The surface this antibody Fv covers on the single-stranded DNA-binding protein of Shewanella algae is a proline-rich loop with an acidic start, flanked by short strands and loops. All structures and outcomes here are computed predictions, and none comes from an experiment.

Target sequence: MEMVKIELQAPECNMQSRTFPAKDDKPAVTRHFQIGWMWNGSRFPVQVQIPLEDGQPPYAPGDYSIHVSNFRANRFQKIELDPFKLILVPYADKQSKQ

Starting design: VH: DVQLQESGPGLVKPSQSLSLTCSVTGYSINDRLVVNWIRQFPGNKLEWMGYINWVGVSQYNPSLKNRVSITRDTSKNQFFLKLNSVTAEDTARYYCTRKKDDKLYWGQGTLVTVSA VL: DIVMTQSQKFMSTSVGDRVSITCKASQNINNQLAWYQQKPGQSPKLLIYSASYRATGVPDRFTGSGSGTDFTLTINNMKSEDLADYFCQQLNIPPLTFGAGTKLELK

Numbering runs sequentially along each chain. Binder residues are marked VH or VL, and unmarked ones are the target's. Each mutant is made from the current lead, initially the starting design, and compared with it.

VL Ile93, in CDR-L3, rests against Asn14. Would tyrosine in its place be predicted to bind better or worse? Neither; about the same. The ring lies against Pro61 instead, apparently trading one contact for another of similar worth, so the lead stands.

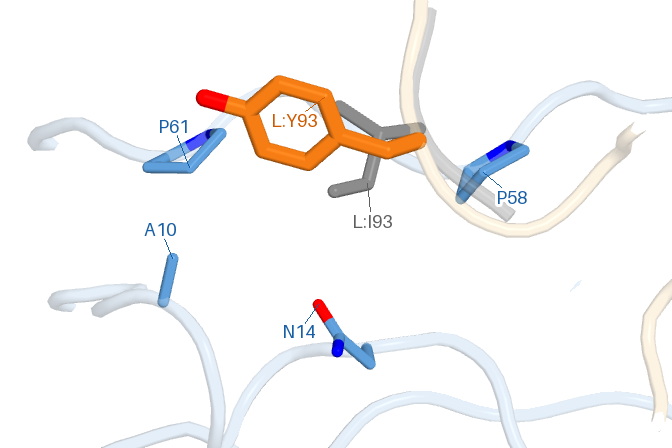
Tyrosine in place of VL Ile93 near Asn14 and Pro61, with the old side chain gray, the new one orange and target residues blue. These views use one predicted model apiece and draw its polar contacts as dashes; the text goes by what most predictions agree on, which may be fewer bonds.

VH Arg32, in CDR-H1, forms a salt bridge with Glu53, touches Lys85 and hydrogen-bonds to the Phe84 backbone, while VL Asn30 grazes Asn14 and Met15. Would ordering lysine in place of VH Arg32 and leucine in place of VL Asn30 give a better binder? No, a worse one is predicted. Lysine keeps the salt bridge but loses Phe84 and Lys85, and leucine only brushes Met15 and Gln16. Arginine's branched tip may serve more partners, though neither swap is tested alone.

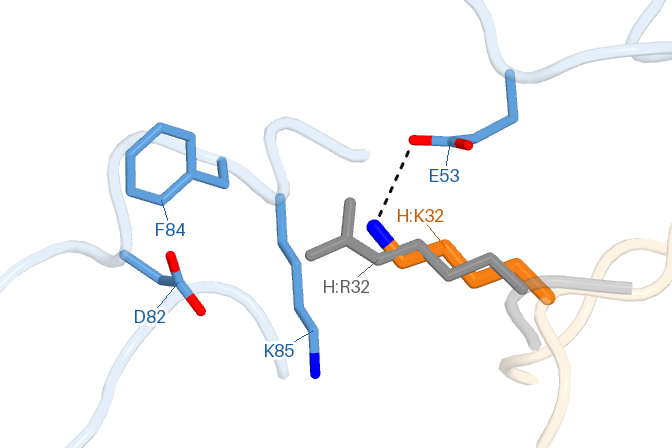
Lysine in place of VH Arg32, with Glu53, Phe84 and Lys85.

VL Ser50, in CDR-L2, only skims Ser17, Thr30 and His32. Is arginine in its place better, worse or the same for predicted binding? The same. It leans on Ser17 and hydrogen-bonds to Thr19, but VL Asn92 loses its hydrogen bond to the Met15 backbone, perhaps cancelling the gain.

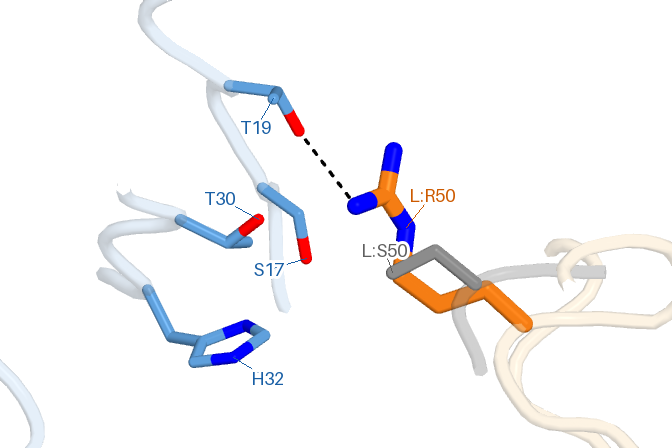
Arginine in place of VL Ser50, with Ser17, Thr19, Thr30 and His32.

VH Asp101, in CDR-H3, makes a backbone hydrogen bond to Asp54, bringing two negative charges close. Would isoleucine in its place bind better or worse? Worse than the current lead, by prediction. The backbone bond survives and the like-charge pairing goes, while VL Gln32 loses its hydrogen bond to Met15. These contacts do not clearly explain the drop.

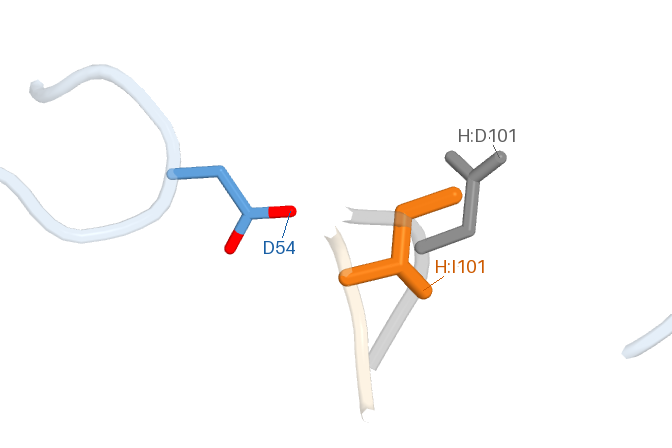
Isoleucine in place of VH Asp101, beside Asp54.

VL Leu96, in CDR-L3, sits against Pro57. Would arginine in its place make a better binder? No, a far worse one is predicted, and the model cannot place the Fv with confidence. A long, charged side chain probably fits poorly against the nonpolar proline ring.

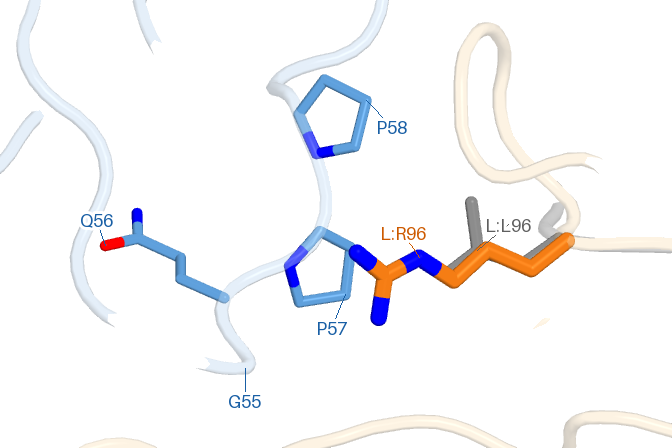
Arginine in place of VL Leu96, with the loop from Gly55 to Pro58.

VH Tyr51, in CDR-H2, lies against Gln56 and Pro57, and VL Ile93 touches Asn14. With arginine in place of VH Tyr51 and leucine in place of VL Ile93, is predicted binding better, worse or the same? Far worse, with no reliable binding arrangement. Trading an aromatic ring for a charge beside Pro57 is a plausible cause, but the swaps cannot be separated.

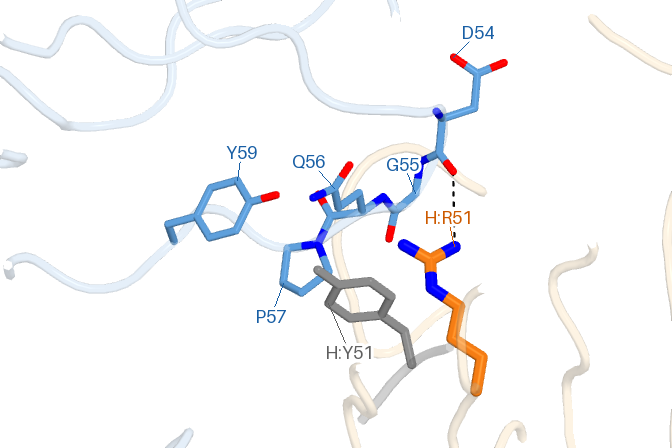
Arginine in place of VH Tyr51, with Gln56, Pro57 and Tyr59.

VH Lys99, in CDR-H3, touches Gly55. Would arginine in its place be expected to bind better or worse? Neither; about the same. It touches Gly55 too and keeps the positive charge, so the two long side chains seem interchangeable here.

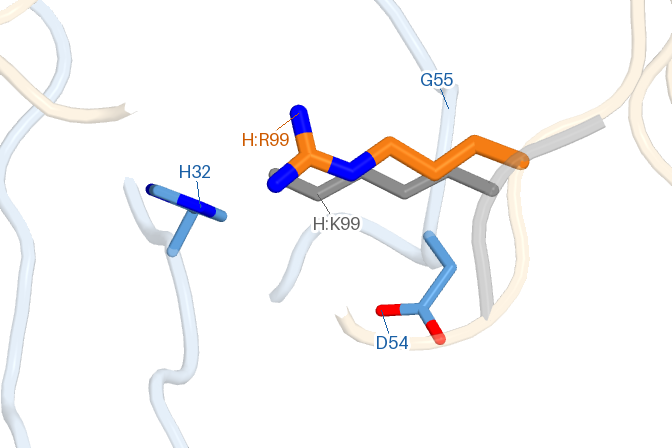
Arginine in place of VH Lys99, with Asp54 and Gly55.

VH Val55, in CDR-H2, nestles against His67 and Ile87. Would ordering phenylalanine in its place give a better binder? No, the prediction is far worse, and no trustworthy complex emerges. Both side chains are hydrophobic, so size or shape is the likely problem: the site may have no room for a ring.

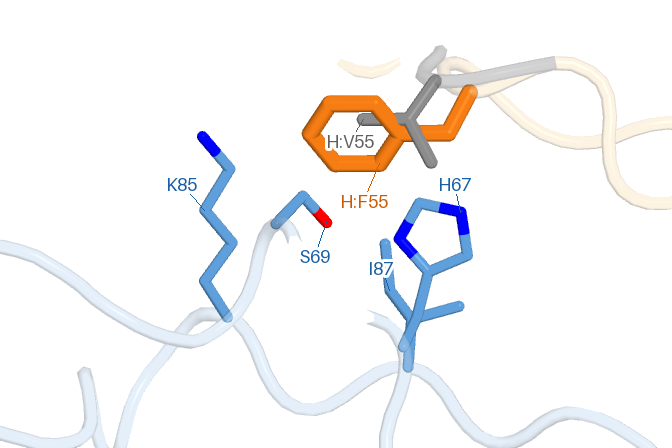
Phenylalanine in place of VH Val55, with His67, Ser69 and Ile87.

VL Leu91, in CDR-L3, makes glancing contact with Met15 and Pro58. Is phenylalanine in its place better, worse or the same? The same, as modelled. The ring settles on Met15 and VH Lys99 gains a salt bridge with Asp54, but VL Gln32 loses its hydrogen bond to Met15. The changes appear to balance.

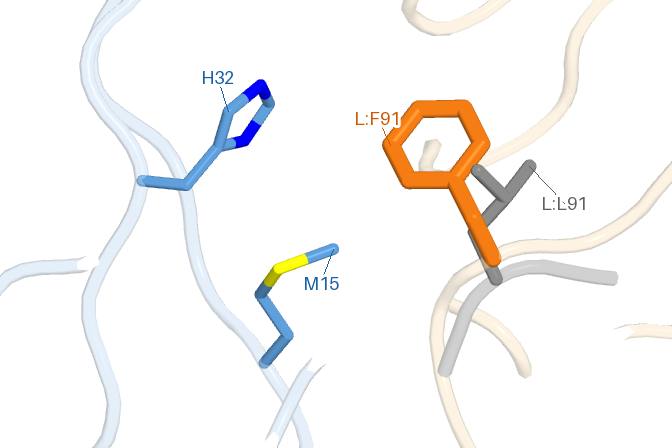
Phenylalanine in place of VL Leu91, with Met15 and His32.

VL Tyr53, in CDR-L2, rests on Thr19. Would histidine in its place bind better or worse? Neither; the prediction is about the same. Histidine makes no lasting contact, and the bond from VL Gln32 to the Met15 backbone disappears, suggesting that neither interaction is essential.

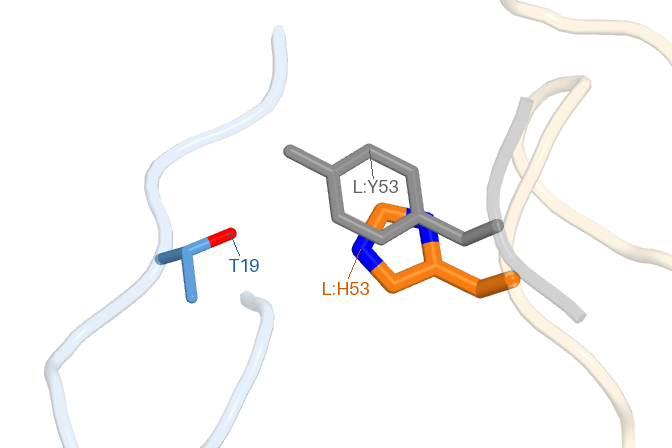
Histidine in place of VL Tyr53, near Thr19.

Would serine in place of VL Tyr53, removing the ring that touches Thr19 altogether, make a better binder? No, an equivalent one is expected. Serine has no consistent contact with the target, which implies that the ring contributes little.

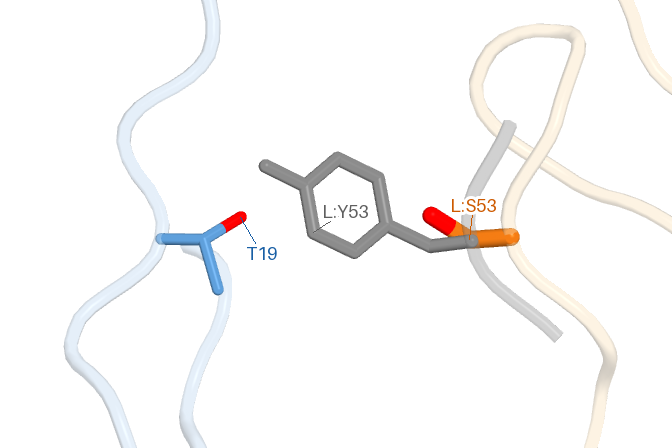
Serine in place of VL Tyr53, near Thr19.

Is lysine in place of VL Tyr53, opposite the same Thr19, better, worse or the same for predicted binding? The same. Lysine hydrogen-bonds to Thr19 without evident benefit. With aromatic, small and charged residues all tolerated, this position appears peripheral, and the starting design remains the current lead.

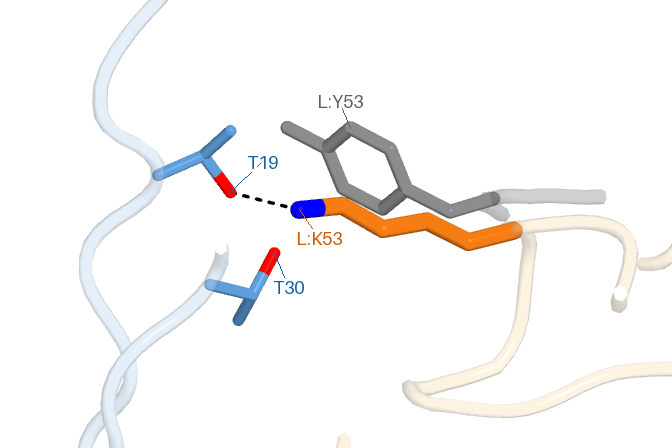
Lysine in place of VL Tyr53, with Thr19 and Thr30.

VH Trp54, in CDR-H2, lies against Glu53 and Ile87. Would tyrosine in its place be predicted to bind better or worse? Better, and this mutant becomes the current lead. Tyrosine keeps both contacts and adds Lys85. VH Tyr51 gains a hydrogen bond to Gln56, VH Lys99 forms a salt bridge with Asp54, and VH Asp101 no longer crowds that acid, although VL Asn92 loses its bond to Met15. The smaller ring may let the loop seat more comfortably.

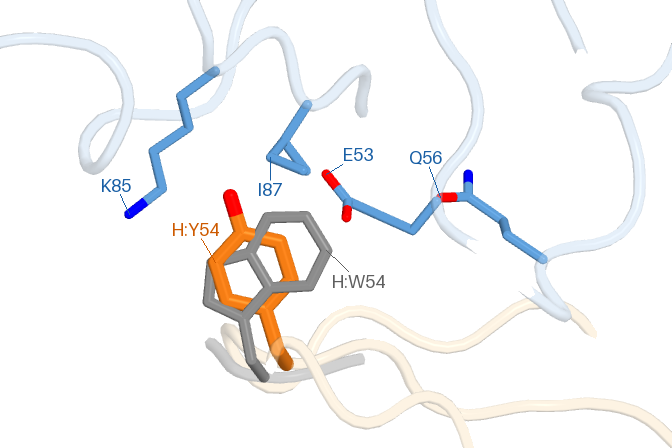
Tyrosine in place of VH Trp54, with Glu53, Gln56, Lys85 and Ile87.

VH Gln59, in CDR-H2, has no persistent target contact. Would ordering phenylalanine in its place give a better binder? Yes, a better one is predicted, and the swap is carried forward. The ring meets the target's Tyr59 and Pro90, probably covering nonpolar surface that glutamine leaves unused. VL Asn92 regains its bond to Met15, while VH Tyr51 loses its bond to Gln56.

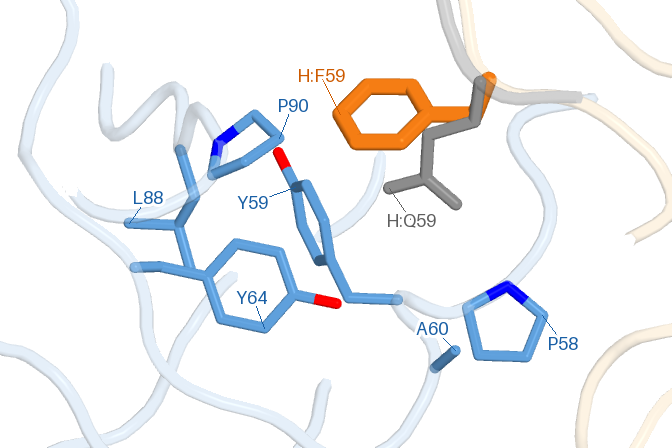
Phenylalanine in place of VH Gln59, with the target's Tyr59, Tyr64 and Pro90.

In CDR-L3, VL Ile93 touches Asn14, and VL Pro94 lies along Pro58, Tyr59 and Ala60. With tyrosine in place of VL Ile93 and serine in place of VL Pro94, is predicted binding better, worse or the same? Better, and both swaps join the current lead. Tyrosine lies across Pro11, Cys13 and Asn14 and hydrogen-bonds to the Pro11 backbone. Serine touches Ala60 and hydrogen-bonds to the Pro58 backbone. VL Asn92 leaves Asn14 and now bonds to Met15 backbone to backbone, and VH Tyr51 recovers its bond to Gln56. Since the tyrosine alone makes no difference in the starting design, removing proline may free the loop to reposition it, but serine is never tested alone.

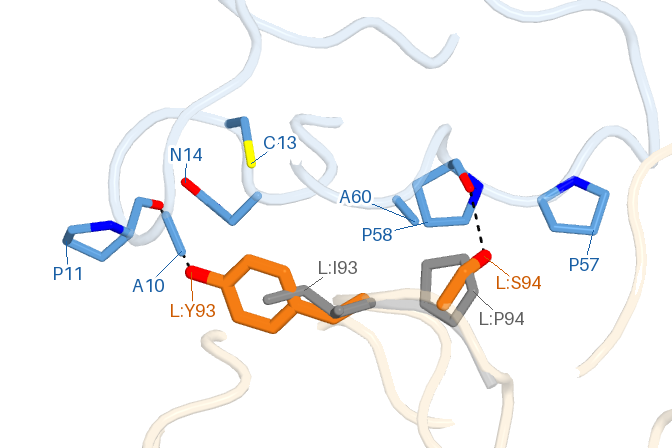
Tyrosine in place of VL Ile93 and serine in place of VL Pro94, with Pro11, Cys13, Asn14, Pro58 and Ala60.

In CDR-H1, VH Val34 rests on Gly55 and Gln56, while VH Val35 has no stable target contact. Would threonine in place of VH Val34 and tryptophan in place of VH Val35 bind better or worse? Far worse, by prediction. Threonine touches Gln56 and Pro57, and tryptophan finds no partner. VH Arg32 loses its packing against Glu53 and its bond to Phe84, and VH Asn36 loses its bond to Gly55. The pair may distort CDR-H1, though either swap could be responsible.

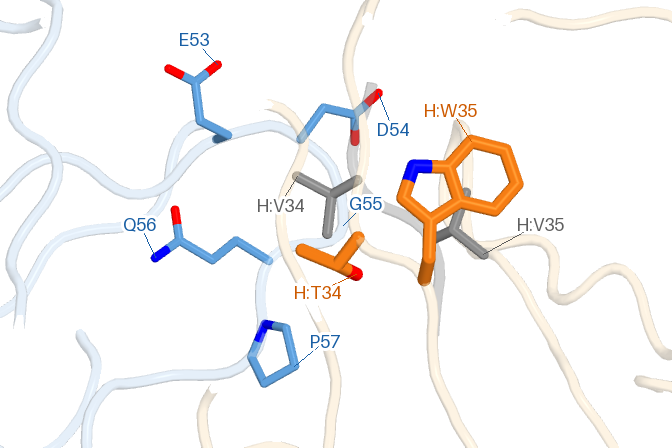
Threonine in place of VH Val34 and tryptophan in place of VH Val35, with the loop from Glu53 to Pro57.

VH Asn36, in CDR-H1, hydrogen-bonds to the Gly55 backbone and touches Pro57. Would glutamate in its place make a better binder? No, a far worse one is predicted. Only its Pro57 contact remains, and VH Arg32, VH Tyr51 and VH Lys99 each lose an interaction, which new VL contacts with Asn14 do not offset. Glutamate's carboxylate cannot donate a hydrogen bond as asparagine's amide does, and its charge is probably unwelcome near this acidic loop.

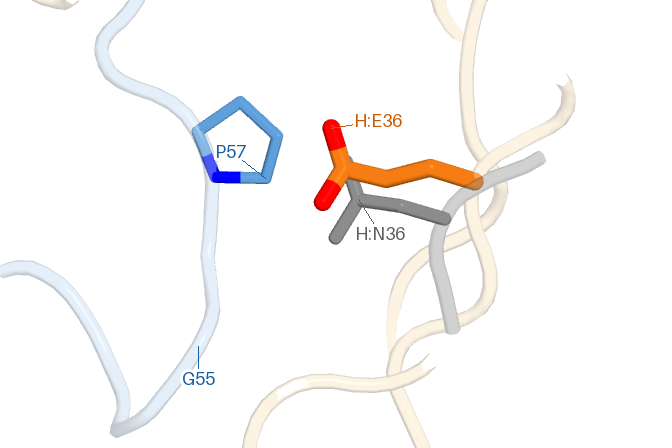
Glutamate in place of VH Asn36, with Gly55 and Pro57.

The best design overall carries VH Tyr54, VH Phe59, VL Tyr93 and VL Ser94. It is predicted to bind far better than the starting design, with a confidently modelled interface.

Final design: VH: DVQLQESGPGLVKPSQSLSLTCSVTGYSINDRLVVNWIRQFPGNKLEWMGYINYVGVSFYNPSLKNRVSITRDTSKNQFFLKLNSVTAEDTARYYCTRKKDDKLYWGQGTLVTVSA VL: DIVMTQSQKFMSTSVGDRVSITCKASQNINNQLAWYQQKPGQSPKLLIYSASYRATGVPDRFTGSGSGTDFTLTINNMKSEDLADYFCQQLNYSPLTFGAGTKLELK

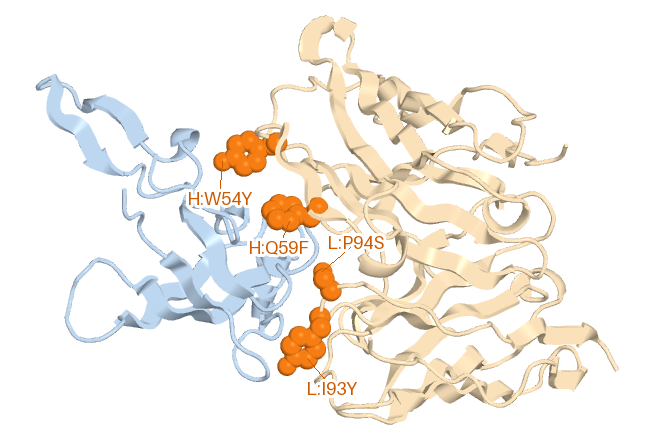
The whole final complex, with the target pale blue, the binder pale orange and the changed side chains as orange spheres.

The predictions favor a binder that holds the loop from Glu53 to Pro58 closely. Pro57 is surrounded by uncharged side chains: VH Trp48, VH Tyr51, VL Leu96 and VH Asn36, whose amide also bonds to the Gly55 backbone. The acidic end suits positive residues, with VH Arg32 at Glu53 and lysine or arginine at VH position 99.

On one flank, the favored choices are tyrosine at VH position 54, compact valine at VH position 55 against His67 and Ile87, and phenylalanine at VH position 59 against the target's Tyr59 and Pro90. On the other, VL Tyr93 and VL Ser94 together reach the target's backbone at Pro11 and Pro58.

The predictions argue against new charges beside Pro57, bulk at VH position 55, isoleucine at VH position 101 and the paired change at VH positions 34 and 35. The swaps tried at VL positions 50, 53 and 91 are tolerated but bring no predicted gain.